Biochemist: The target is a phage contractile tail tube protein of the P2 family: MKRRIGEVIQECNVYIDGQGYLGVVRNLKLPDIEQEMIETKGVLSANYGSGVLKPLEISFKLSVVDPVLYAAFFHTTYSTIKAPILFRESVHQGGDNHGISAEIMGEFISLNESDHESGKEVEVEVKMAVHFYMQRRNKIPIITYDHKNTILMINGIDLMSGVRSNLTI

The starting design is a 67-residue minibinder: MKKLLRKFVKFFDKHGEELNEEDQEITGDFFFAVRMEKLTEESKKIILELFKKYPKYYKEMKEELNQ

How does it sit?

Structural biologist: Every structure and binding outcome here is computed, with no experimental measurement behind it. Two binder helices lie against the target's strands and neighboring loops. On helix 1, V9 and F12 meet target M153. On helix 2, F31 and F32 cover a largely nonpolar patch around target F132, while D29 and R35 form salt bridges with target R136 and D146, respectively.

Biochemist: What happens to binding with E to D at position 21, in helix 2?

Structural biologist: It's predicted to stay about the same. The shorter acid still reaches target I140, so the baseline, our best design so far, keeps E21.

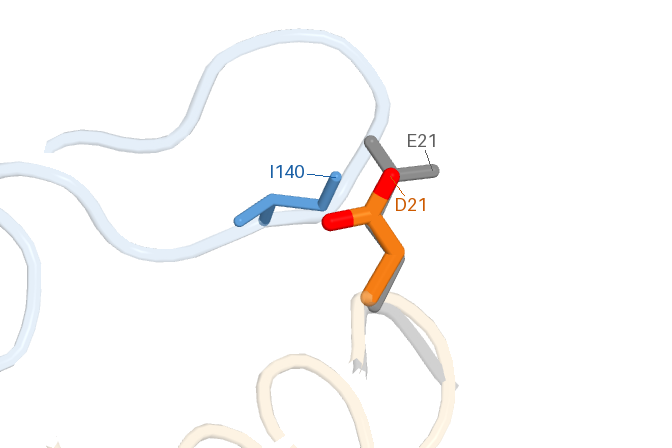
E to D at position 21 beside target I140, with the old side chain gray, the new one orange and target residues blue. Only one of the repeated predictions is pictured each time, with dashes for its possible hydrogen bonds; the description keeps to bonds found in a majority of the models.

Biochemist: Do F to Q at 12 and R to Y at 35 strengthen binding?

Structural biologist: Yes, in the prediction, and both join the baseline. Q12 keeps target M153 but leaves G156. Y35 gives up the salt bridge, stays against target F132 and D146, and adds M105. A ring plausibly suits those greasy neighbors, but the mutations share the credit.

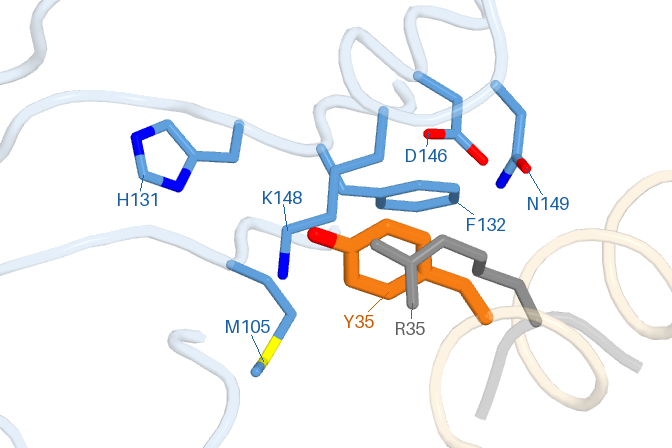
R to Y at position 35, with target M105, F132 and D146.

Biochemist: Any binding penalty from D to S at 13, in helix 1?

Structural biologist: None; it's a predicted gain, and we carry it forward. D13 pairs with target R164 but sits near the like-charged D158. Serine hydrogen-bonds to D158 instead, and binder E17 gains a backbone hydrogen bond with target G156. Relieving repulsion probably outweighs losing the salt bridge.

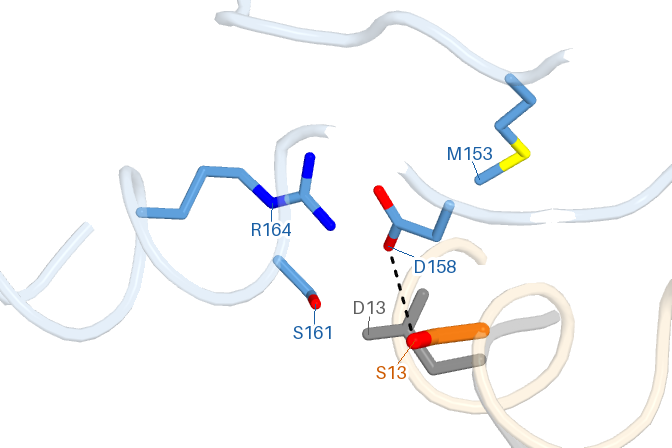
D to S at position 13, with target D158 and R164.

Biochemist: Y to F at 54, in a loop: keep or toss?

Structural biologist: Either, since modelled binding hardly moves. Neither ring has lasting contact with the target. E17's backbone bond disappears at no evident cost, and Y54 stays.

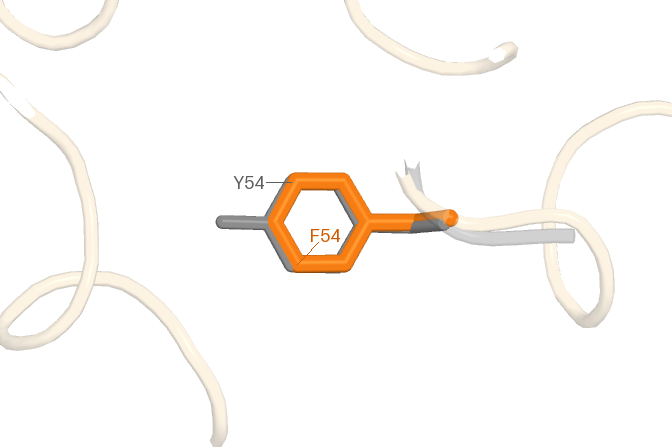
Y to F at position 54, with no target residue close enough to draw.

Biochemist: Do K to R at 2, G to Q at 16 and F to Y at 31 impair binding?

Structural biologist: No, predicted binding improves, making this the baseline. R2 reaches target N149, and Q16 settles against target G156, which glycine only grazes. Y31 keeps target M134 and T144, trades M153 for F132 and I151, and hydrogen-bonds to D146. Binder R6 also engages target N149, while S13 loses its hydrogen bond. No single mutation can claim the gain.

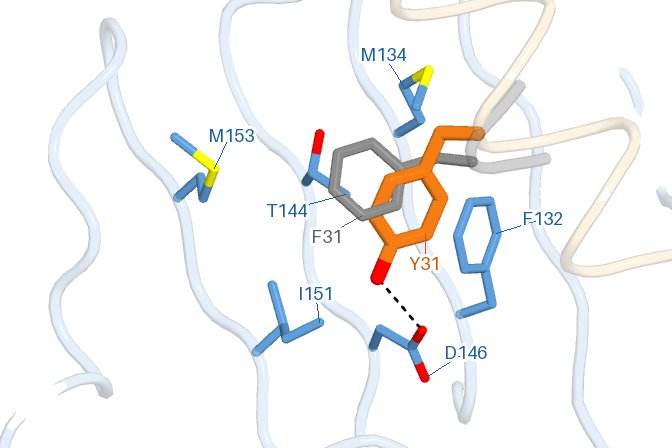
F to Y at position 31, with target F132, M134, D146 and I151.

Biochemist: What's the binding outcome of reverting R to K at 2?

Structural biologist: No meaningful shift is predicted. Lysine only brushes target N149, so arginine's closer contact seems dispensable, though R2 remains.

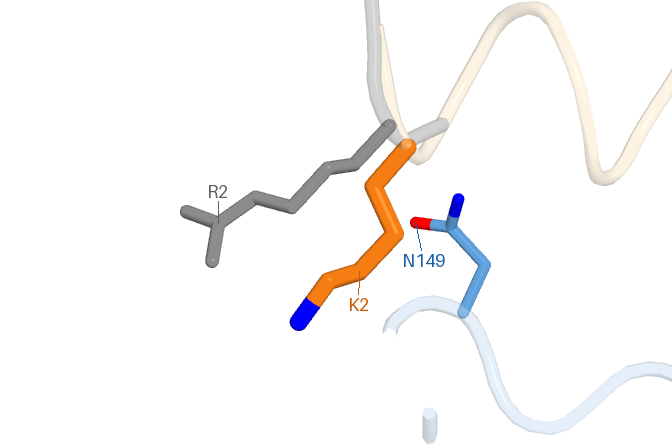
R to K at position 2, with target N149.

Biochemist: What happens with E to G at 25, in helix 2?

Structural biologist: Computed binding is roughly unchanged. The contact with target K139 goes, and the backbone hydrogen bond to target R136 passes from binder G28 to G25. The glutamate appears to add little, but the baseline stands.

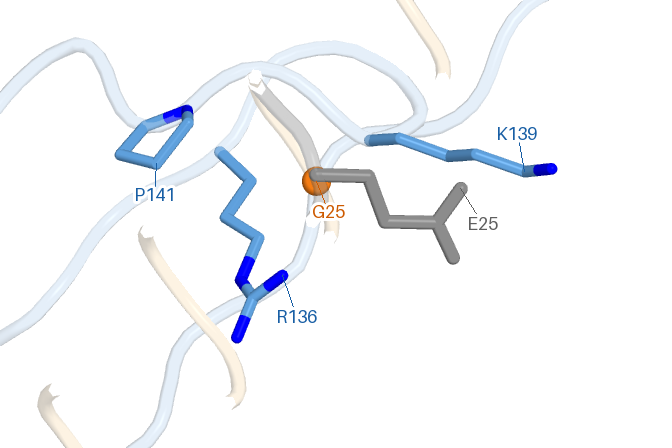
E to G at position 25, with target R136 and K139.

Biochemist: Does R to K at 6, in helix 1, give stronger binding?

Structural biologist: No, it's predicted to match the baseline. R6 hydrogen-bonds to target N149's backbone and touches I169 and the similarly positive R164. Lysine leaves N149 and R164 and bonds to I169's backbone, apparently an even trade. We retain R6.

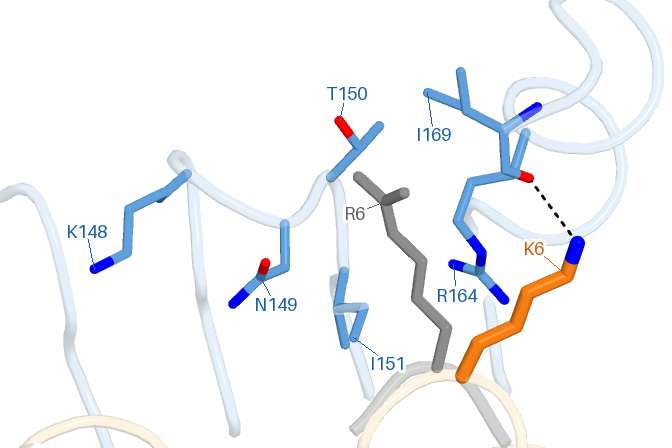
R to K at position 6, with target N149, R164 and I169.

Biochemist: Any penalty from E to Q at 21?

Structural biologist: None predicted, and no bonus, so E21 stays. Glutamine also rests against target I140, a nonpolar partner that presumably has no use for the charge.

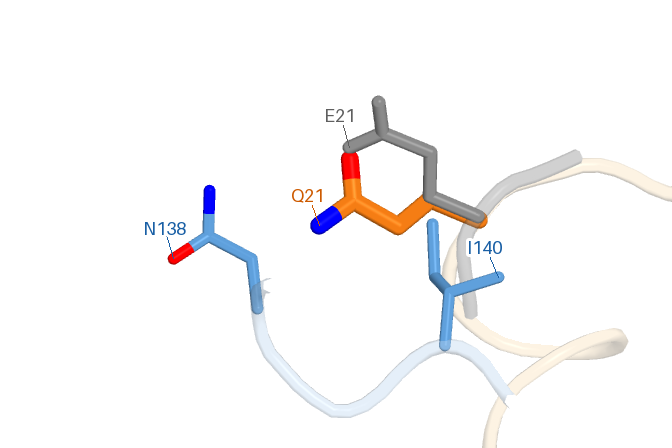
E to Q at position 21, with target N138 and I140.

Biochemist: E to N at 25, Y to W at 31 and F to L at 32: keep or toss?

Structural biologist: Toss; predicted binding is far worse. N25 gains hydrogen bonding to target R136, but W31 lets go of target D146, L32 loses target P84, and binder R6 leaves target N149. Disturbing adjacent aromatics may spoil the central fit, though I can't apportion the blame.

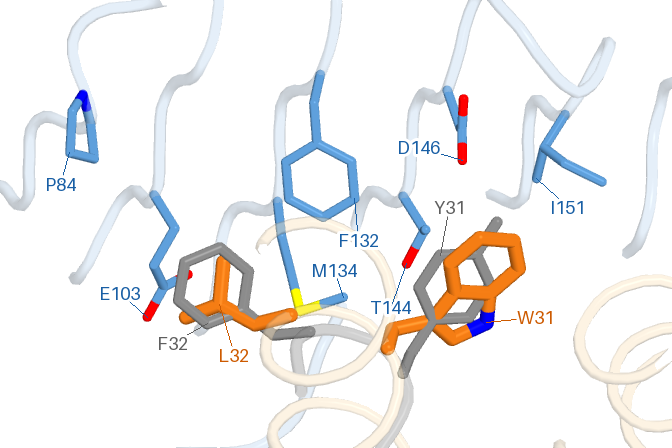
Y to W at position 31 and F to L at 32, with target P84, F132 and D146.

Biochemist: Does Y to W at 31 alone impair binding?

Structural biologist: Yes, the prediction is weaker, so Y31 stays. Tryptophan keeps tyrosine's partners, even the hydrogen bond to target D146, while binder R6 again leaves target N149. The larger ring may be awkward to accommodate, but its contacts don't explain the loss.

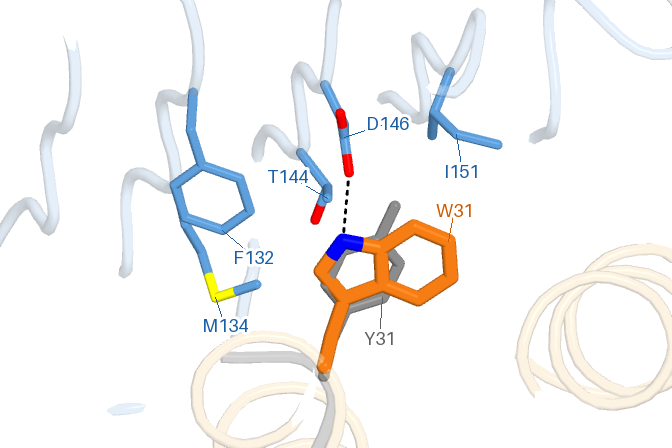
Y to W at position 31, with target F132, M134 and D146.

Biochemist: What's the outcome of Q to K at 12 with D to H at 29?

Structural biologist: A large predicted reduction, and we discard it. In the baseline, Q12 touches target M153 and D29 pairs with target R136. This variant can't be placed reliably, so its contacts are unknown. Losing the acid could matter, as could putting a charge beside methionine.

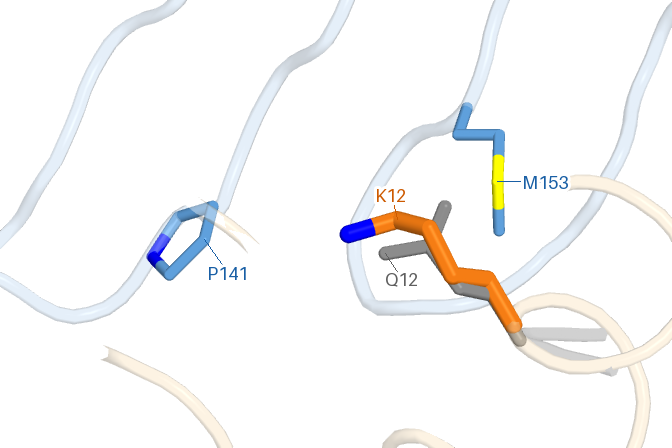
Q to K at position 12, with the variant laid onto the earlier pose beside target P141 and M153.

Biochemist: What happens with E to Y at 25 and Y to L at 35?

Structural biologist: Modelled binding gets much weaker, so neither is kept. Y25 still meets target K139. L35 holds target M105 and F132 and gains a backbone hydrogen bond to K82, but loses D146 and K148. Since 25 tolerates glycine, I suspect the missing ring at 35, although bulk at 25 could also hurt.

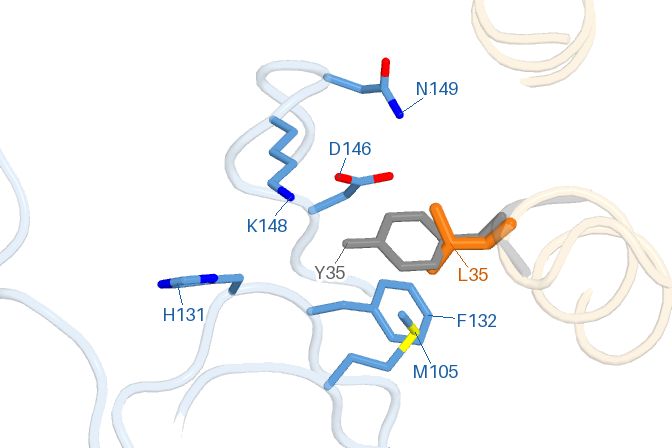
Y to L at position 35, with target M105, F132, D146 and K148.

Biochemist: Does Y to M at 31 strengthen binding?

Structural biologist: No, it's predicted to be level, and Y31 remains. Methionine gives up target F132, M134 and D146, keeps T144 and I151, and adds M153. So tyrosine's hydrogen bond looks optional. Binder R6 leaves target N149 here too, so that alone is unlikely to explain the tryptophan result.

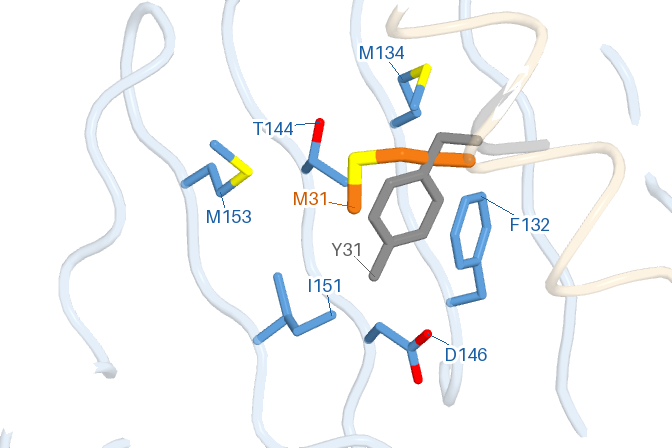
Y to M at position 31, with target T144, D146, I151 and M153.

Biochemist: Any penalty from R to Y at 6?

Structural biologist: None; predicted binding improves, and Y6 enters the baseline. It preserves the hydrogen bond to target N149's backbone and the contacts with R164 and I169, and adds I151. An uncharged ring probably fits between those isoleucines and the arginine better than either positive side chain.

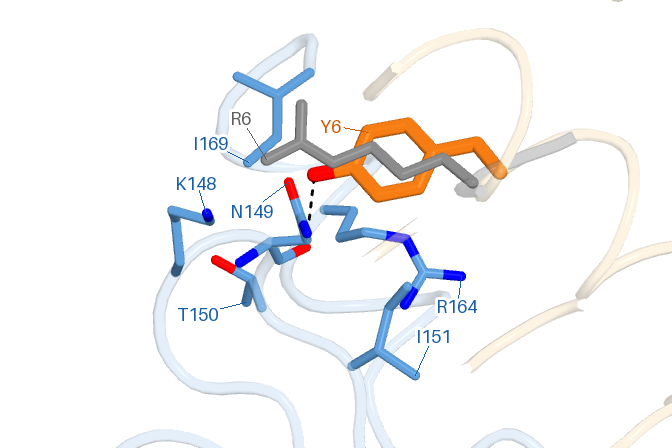
R to Y at position 6, with target N149, I151, R164 and I169.

Biochemist: S to Q at 13: keep or toss?

Structural biologist: Either, as predicted binding is similar; we stay with serine. By now S13 only skims the target, whereas glutamine reaches target I157 and hydrogen-bonds to D158's backbone. That suggests shedding the acid matters more than any particular bond.

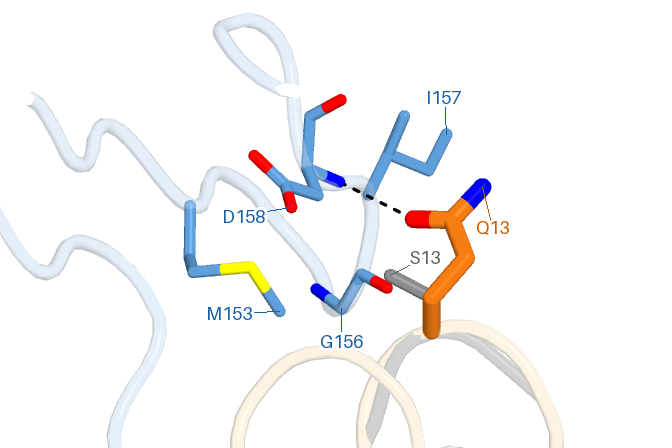
S to Q at position 13, with target I157 and D158.

Biochemist: Does Q to M at 16 impair binding?

Structural biologist: No, computed binding is left intact. The contact moves from target G156 to P141 without apparent benefit, so Q16 stays.

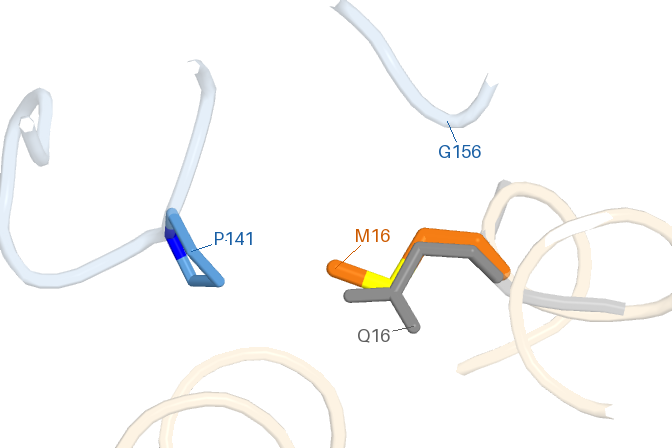
Q to M at position 16, with target P141 and G156.

Biochemist: Which design comes out best?

Structural biologist: The variant that introduces Y6, which also carries R2, Q12, S13, Q16, Y31 and Y35. Its interface is modelled with confidence, and its predicted binding is far better than the starting design's: MRKLLYKFVKFQSKHQEELNEEDQEITGDFYFAVYMEKLTEESKKIILELFKKYPKYYKEMKEELNQ

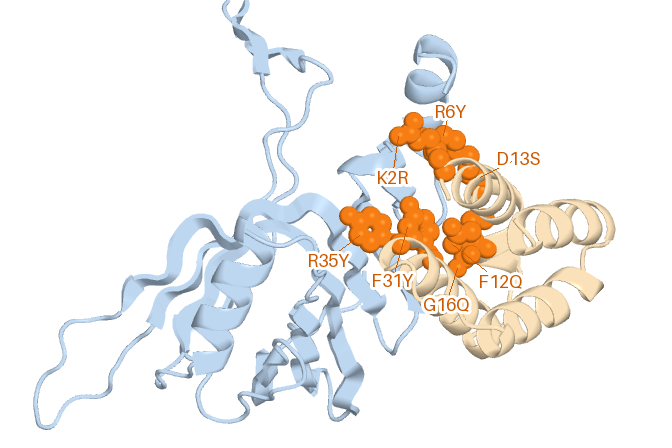
The final complex, with the target pale blue, the binder pale orange and side chains that differ from the start as orange spheres.

Biochemist: So what does this target want from a binder?

Structural biologist: The predictions favor aromatic and nonpolar coverage with polar edges. On helix 1, the clearest preferences are tyrosine at 6, against target N149 and I151, and an uncharged polar residue at 13, near target D158. On helix 2, position 31 takes tyrosine or methionine. F32 and Y35 around target F132, and D29 opposite target R136, look worth preserving, though they only ever change alongside other mutations. Binder positions 2, 16, 21, 25 and 54 tolerate the single substitutions tried. The predictions disfavor aspartate at 13 and tryptophan at 31, and more tentatively leucine at 32 or 35 and the pairing of K12 with H29.